User: How does this starting nanobody sit on its target, a DUF4830 domain-containing protein from Bacillales?

Nanobody: QVQLVESGGGLVQAGGSLRLSCAASGLNLSNYNIAWFRRAPGKEREFVAAINRRDGRTYYADSVKGRFTISRDHAKNTVSLQMNSLRPEDTAVYYCAADLFYGTFRALDNPPADYWGQGTRVTVSA

Target: MILAACASQNIDKEHLAYIENLGWTIQSFDSTEQVTLALAPETIANYEEATITFIEEYIGKEVTITSYTLKEKDPENDQLLVYIYEHQGEIIGTIGKIQNATPGIFNPANKAGLEIQFF

Backbone model:
């Protein structure tokens, strides 16, 4: 185990593998929280627009949401965030966010289908 | 269960001040962008002020800029709205809302938020 890697605290190994398999590189851990999932109708519409479809069946259920900052940036040098959703210990999907864009929501599970070049 | 509870509303004369507070349970407000919205009788809900979770930037509707100040207290898990120089046009029910994704509220036509309080009433008399 290399000493330099210990600075990346709170990075779950399953999360790391999951996100790297989708083609992204985690830079840092942001937060984790367990909440009862609620989605406004406008939020649902934004997710559908981004082809994010896993989440509606979990409305009203307890989920764990873990946020990471990615190393990749969009063309305007905005940070990218990824939110990993878990229910009952299983990853149920991910949602991406381009910092400072509105809504800025993207589907991390479909990187090849995104028409934006990430750096 | 997530619960946002607003307080501090009441009746005040024009030119006066009020301080609204939003307290949360089941949700850590530090992880969310927090916004205040208001609804006047017979009107649509409108954006008032917001604070970004990551950089702490604040945003205000033009109608309240310079008069209202949003602030956050991480230790108490609360967000406040200081309202000065109140006008009769500020009469409304004020709602606290929390959202993960809308980091800027500059495109201010009712950005969505997933968690809402029940509201606190502010009445400003002439």
């Amino acid at each position: 185990m290399i000493l330099a890697a210990c600075a990346s605290q709170n990075i779950d190994k399953e999360h790391l593998a999951y996100i790297e398999n989708l083609g992204w590189t985690i830079q840092s851990f942001d937060s984790t929280e367990q909440v009862t999932l609620a989605l406004a109708p406008e939020t649902i519409a934004n997710y559908e627009e981004a082809t994010i479809t896993f989440i509606e069946e979990y409305i009203g259920k307890e989920v764990t949401i873990t946020s990471y900052t990615l190393k990749e940036k969009d063309p305007e040098n905005d940070q990218l965030l990824v939110y990993i959703y878990e229910h009952q210990g299983e990853i149920i999907g991910t949602i991406g966010k381009i910092q400072n864009a509105t809504p800025g929501i993207f589907n991390p599970a479909n990187k090849a289908g995104l028409e934006i070049q990430f750096f | 269960q997530v619960q946002l509870v607003e307080s501090g509303g009441g009746l005040v004369q024009a030119g006066g001040s009020l301080r609204l507070s939003c307290a949360a349970s089941g949700l850590n407000l530090s992880n969310y962008n927090i916004a205040w919205f208001r609804r006047a009788p017979g009107k649509e809900r409108e954006f008032v002020a917001a604070i970004n979770r990551r950089d702490g930037r604040t945003y205000y509707a033009d109608s309240v800029k310079g008069r209202f100040t949003i602030s956050r207290d991480h230790a108490k898990n609360t967000v406040s709205l200081q309202m000065n120089s109140l006008r009769p046009e500020d009469t409304a029910v004020y709602y606290c809302a929390a959202d993960l994704f809308y980091g800027t509220f500059r495109a201010l036509d009712n950005p969505p938020a997933d968690y809402w309080g029940q509201g606190t009433r502010v009445t400003v008399s002439a």

Model: Mostly through CDR3. With each chain numbered sequentially, binder F101 packs against target Y47, Y83, I95 and K97, flanked by binder L100 and Y102. Binder D114 and Y115 hold the target stretch from T36 to T43. CDR1 meets target E33, while in CDR2, R53 hydrogen-bonds to target Y83 and R54 pairs with target D30.

These structures, and every gain or loss in binding, are computed predictions that no measurement has checked. Each round mutates the best design so far, called the reference.

User: What does T104N do in CDR3?

Model: It scores above the start and becomes the reference. Threonine hydrogen-bonds to target T102, whereas asparagine only grazes it, and binder R54 loses its bond to target T69. These contacts do not explain the gain.

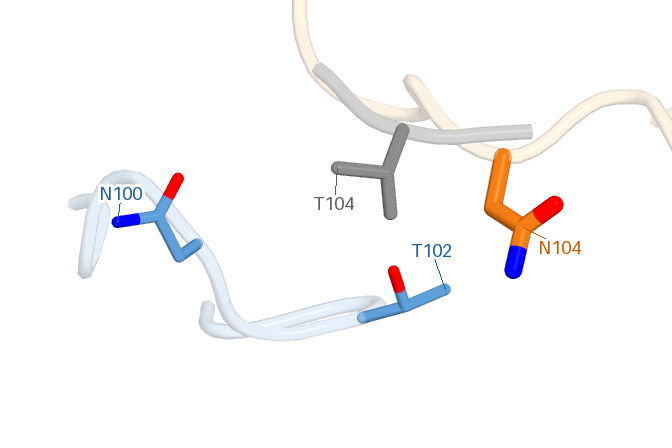
T104N, with the old side chain gray, the new one orange, and target N100 and T102 blue. In every panel, a dashed line is a polar contact in that particular model; a bond that most other predictions lack is treated as absent in the text.

User: And L100I/Y102L, in the same loop?

Model: Predicted binding is much weaker. In the reference, L100 rests on target Y83 and Y102 brushes target T102, but the variant cannot be placed reliably. Branching closer to the backbone or losing an aromatic ring may disturb the loop around binder F101.

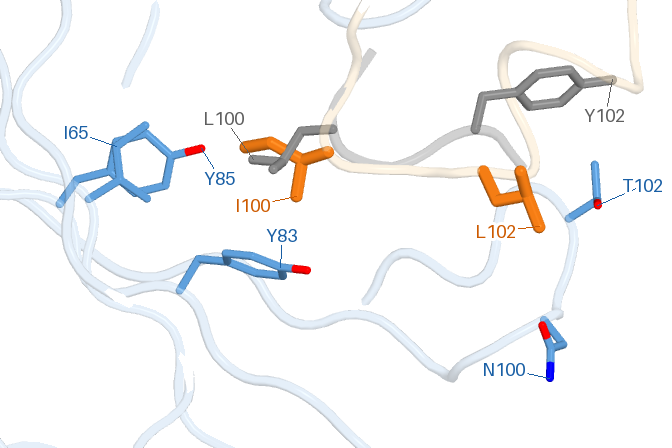
L100I/Y102L with target I65, Y83 and T102.

User: What about Y115F, at the end of CDR3?

Model: It scores below the reference. Tyrosine hydrogen-bonds to the backbone of target T36 and A38. Phenylalanine packs against target V35 and A38 but lacks the hydroxyl, which probably accounts for the drop. Binder P112 also loses its backbone bond to target T43, though R53 gains a salt bridge to target D30.

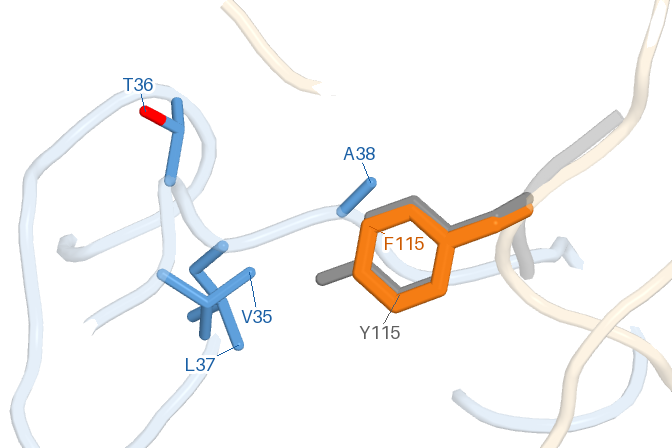
Y115F beside target V35 through A38.

User: How does D114F/Y115H fare?

Model: It scores far below the reference, with no dependable pose. D114 ordinarily hydrogen-bonds to target T43 and the backbone of A40. A phenylalanine side chain cannot do that, and histidine may fall short of the backbone that Y115 reaches, so either could contribute.

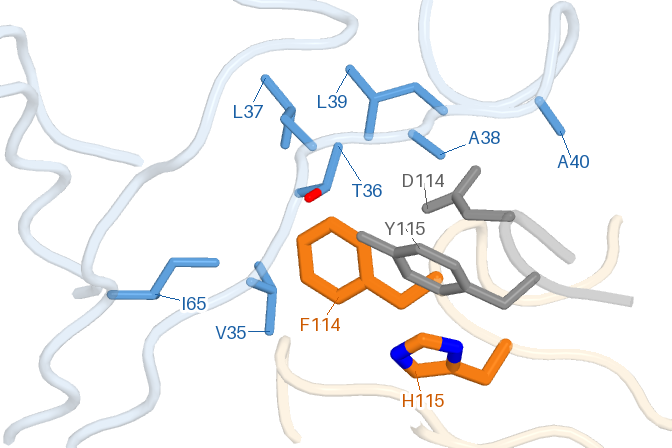
D114F/Y115H along target V35 through A40.

User: And P112A, nearby in CDR3?

Model: It scores about level, so the reference stays. Proline's backbone bond to target T43 gives way to alanine packing against target E42 on the same helix, suggesting the proline ring is dispensable.

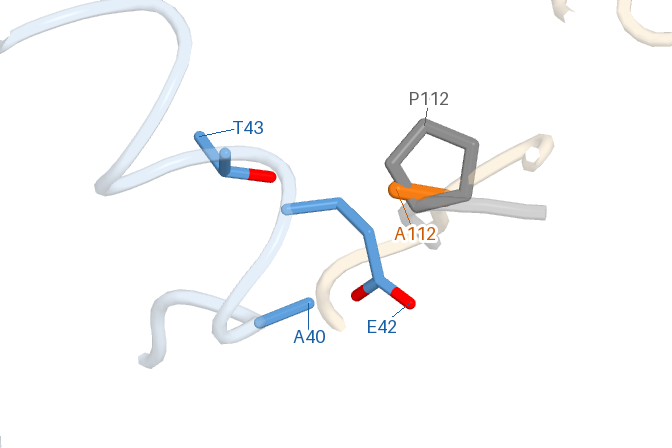
P112A with target A40, E42 and T43.

User: What happens with P112M/Y115F?

Model: Predicted binding is far weaker, and the binder's placement is uncertain. The hydroxyl that bonds to the target backbone is gone again. Since the drop exceeds that of Y115F alone, the long methionine may add a cost beside target T43.

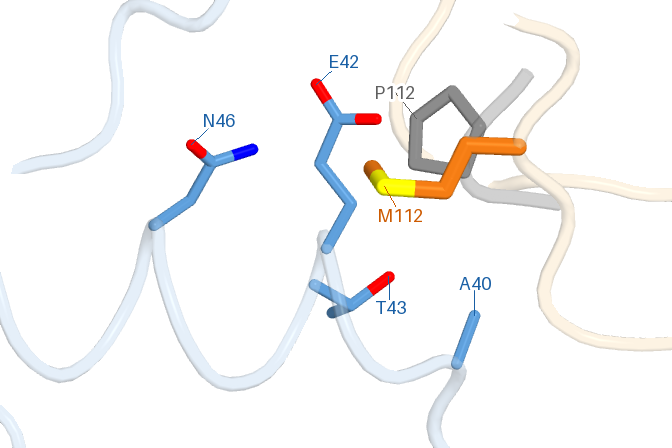
P112M overlaid on the reference pose, near target E42, T43 and N46.

User: What about G26L/P112N?

Model: The pair scores far below the reference. G26 in CDR1 skims target Q34 and V35, and P112 bonds to target T43, but their replacements have no trustworthy pose. Leucine might crowd a spot suited to glycine, though its effect is not isolated.

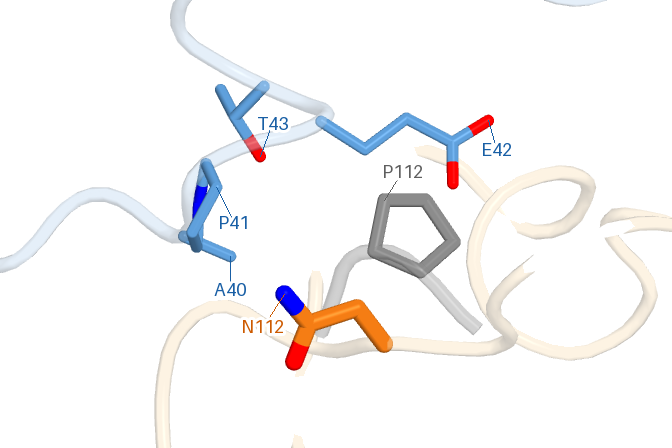
P112N laid onto the reference pose beside target A40 through T43.

User: How does R53I do in CDR2?

Model: Predicted binding is weaker. Arginine hydrogen-bonds to target Y83, while isoleucine finds no lasting contact, and neighbouring R54 loses its bond to target Q79. The position seems to need a long side chain with a polar tip.

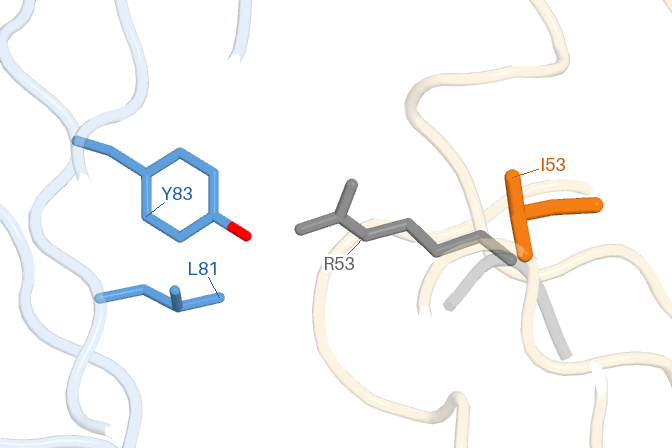
R53I with target L81 and Y83.

User: And L27R/F101V?

Model: It scores far below the reference and has no convincing pose. L27 in CDR1 only grazes target E33 and V35, whereas F101 nestles among target Y47, Y83, I95, K97 and I105. Valine probably underfills that largely hydrophobic pocket, although the added charge could also matter.

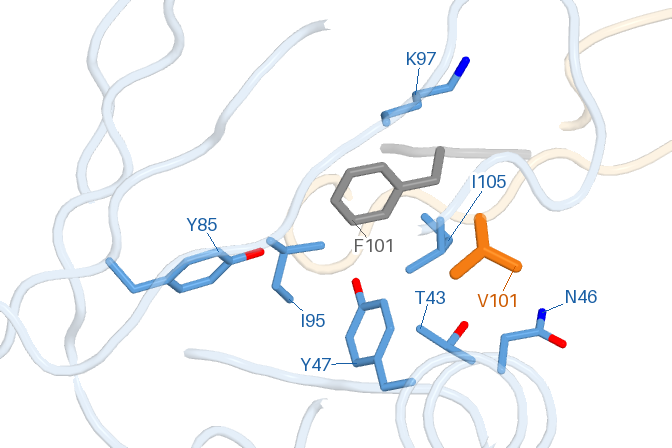
F101V among target Y47, I95, K97 and I105.

User: What does F101Y/P112N give?

Model: Weaker predicted binding. Tyrosine keeps the packing on target Y47 and Y83 and hydrogen-bonds to Y85, but gives up I95, K97 and I105. Binder N112 loses the backbone bond to target T43, while R54 regains target T69. The new bonds may not repay those losses, though neither mutation is tested alone.

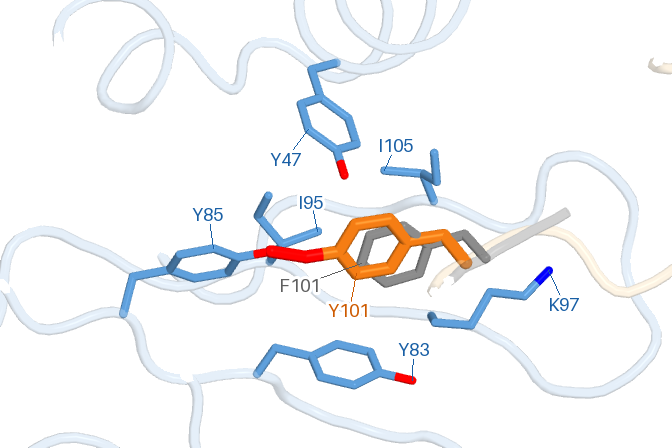
F101Y with target Y47, Y83 and Y85.

User: What about G26F/N31Q, both in CDR1?

Model: This scores far below the reference, leaving the new contacts unresolved. N31 hydrogen-bonds to target E33, and the longer glutamine could misplace that amide. Alternatively, a bulky ring may not fit where G26 approaches target Q34 and V35.

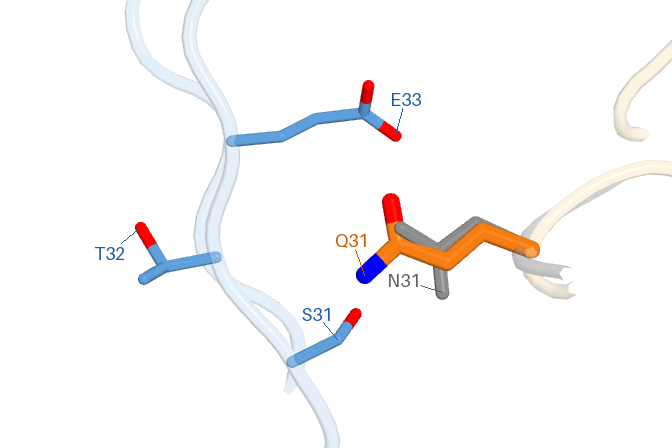
N31Q superimposed on the reference pose, with target S31, T32 and E33.

User: And Y32A/A113T?

Model: Predicted binding is much weaker, without a reliable pose. Y32 in CDR1 lies against target E33, and A113 in CDR3 just reaches target A40. Removing the ring plausibly costs packing on the target strand, but threonine may share the blame.

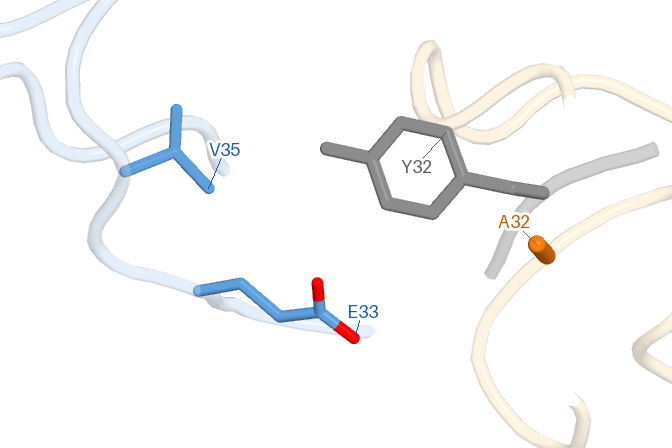
Y32A beside target E33 and V35.

User: How about Y32Q/R53I?

Model: It scores far below the reference and cannot be positioned with confidence. It removes both the ring on target E33 and the arginine bonded to target Y83. R53I alone costs less, which suggests that glutamine is a poor substitute for Y32.

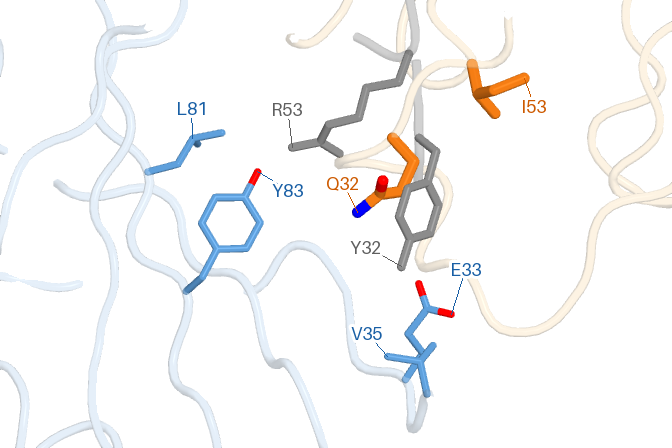
Y32Q/R53I placed on the reference pose, with target E33, V35, L81 and Y83.

User: What does L100D/F101L do?

Model: Binding is predicted to be far weaker, and no clear pose emerges. Both original residues pack against target Y83. Aspartate would bring a charge to the rim of a hydrophobic pocket, and leucine lacks phenylalanine's broad, flat face, so either may be responsible.

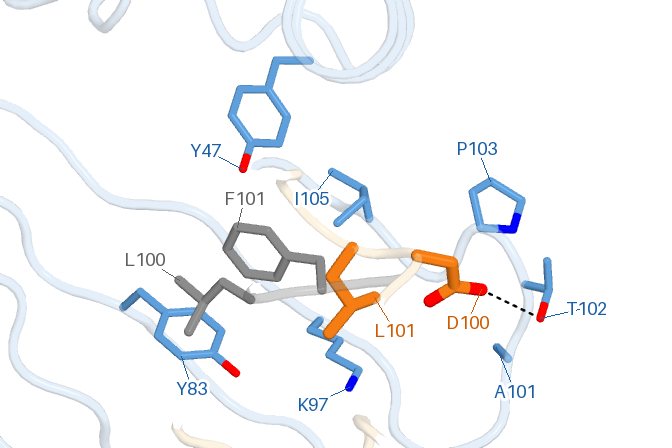
L100D/F101L with target Y47, Y83, K97 and I105.

User: And N31S/F101P?

Model: That variant scores far below the reference, with its placement in doubt. Serine may be too short for N31's bond to target E33, while proline removes the aromatic ring from the pocket and could bend CDR3.

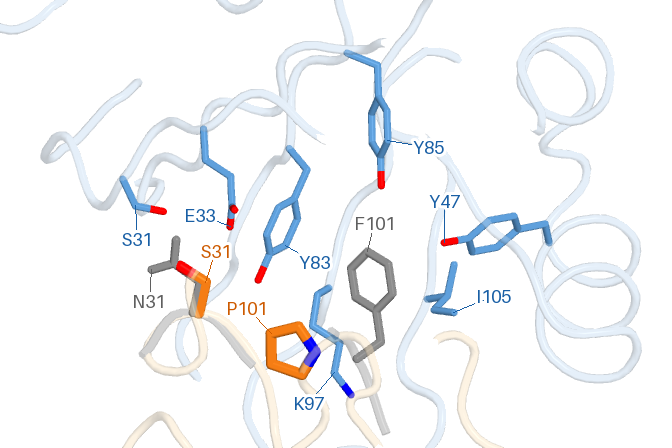
N31S/F101P overlaid on the reference pose, with target E33, Y47 and Y83.

User: What about F101Q/Y115N?

Model: Predicted binding is far weaker, again with no dependable pose. Glutamine probably suits the pocket around target I95 and I105 poorly, and asparagine is unlikely to match tyrosine's reach to the backbone of target T36 and A38.

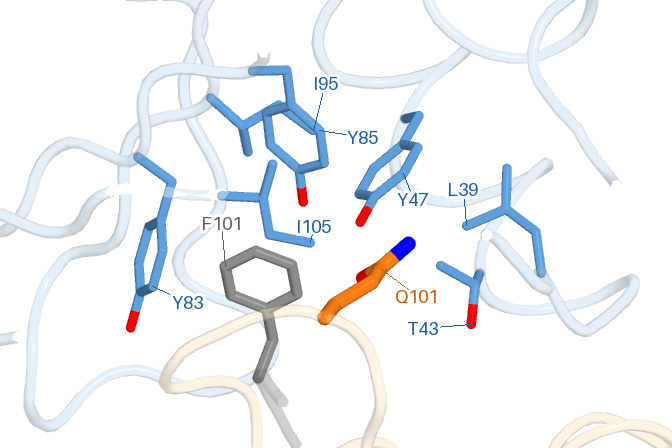
F101Q laid onto the reference pose among target Y47, Y83, I95 and I105.

User: How does I34V/A113F fare?

Model: It scores far above the reference and takes its place, with T104N retained. Binder position 34 in CDR1 has no steady target contact before or after, and 113 only grazes target A40 either way.

The differences lie elsewhere: binder N31 gains a hydrogen bond to the backbone of target T32, R53 a salt bridge to target D30, and R54 a hydrogen bond to target Q99, while L100 stops packing on target Y83. The loops may settle differently, but neither mutation can be credited alone.

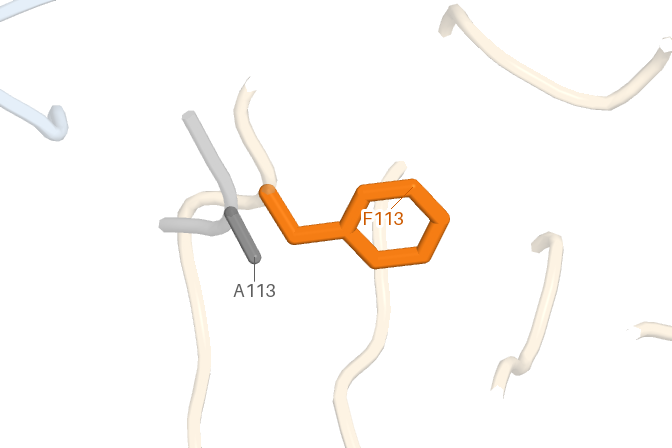
A113F, with no target residue close enough to draw.

User: And Y102W/D114H?

Model: It scores far below the new reference, and its pose is unreliable. Y102 packs against target K97, T102 and P103, where tryptophan may be too large. Histidine may likewise fail to reproduce D114's snug fit and hydrogen bonds at target A40 and T43.

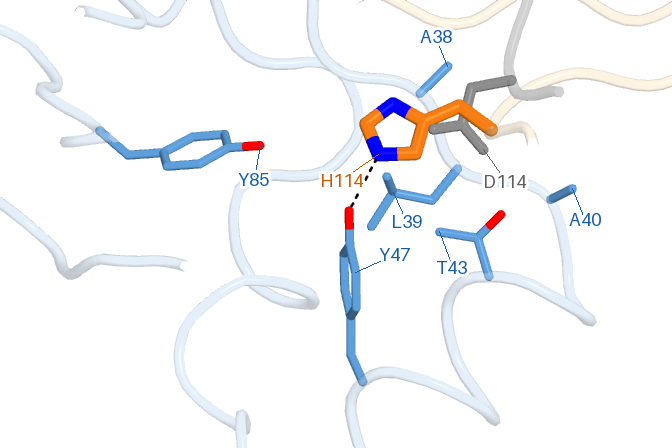
D114H with target A38, L39, A40 and T43.

User: Which design comes out best overall?

Model: I34V/T104N/A113F, which scores far above the start and has a confidently predicted interface, where binder N104 hydrogen-bonds to target N100.

Its sequence: QVQLVESGGGLVQAGGSLRLSCAASGLNLSNYNVAWFRRAPGKEREFVAAINRRDGRTYYADSVKGRFTISRDHAKNTVSLQMNSLRPEDTAVYYCAADLFYGNFRALDNPPFDYWGQGTRVTVSA

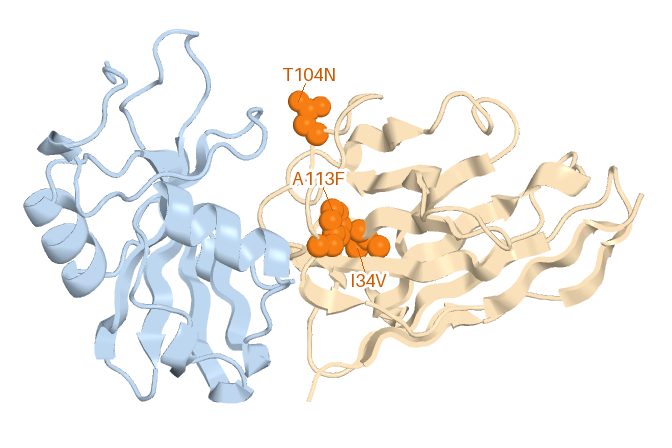
The whole final complex, with the target pale blue, the binder pale orange and the side chains that differ from the start as orange spheres.

User: So what does this target want from a binder?

Model: The predictions favor phenylalanine at binder 101, in the pocket lined by target Y83, I95, K97 and I105, with L100 and Y102 alongside. They favor hydrogen-bonding side chains facing the target backbone from T36 to A40: a compact aspartate at 114 and a tyrosine, hydroxyl included, at 115. They also favor a long, positive R53 near target D30 and Y83, and N31's amide and Y32's ring against target E33. Single mutations support Y115 and R53, while the case for the others rests on paired mutations and contacts.

Asparagine at 104 and the V34/F113 pair are worth keeping, although their predicted benefit may be indirect, and 112 tolerates alanine. The predictions argue against shrinking 101 or making it polar, removing the hydrogen-bonding groups at 53, 114 or 115 and, less certainly, putting bulk at 26.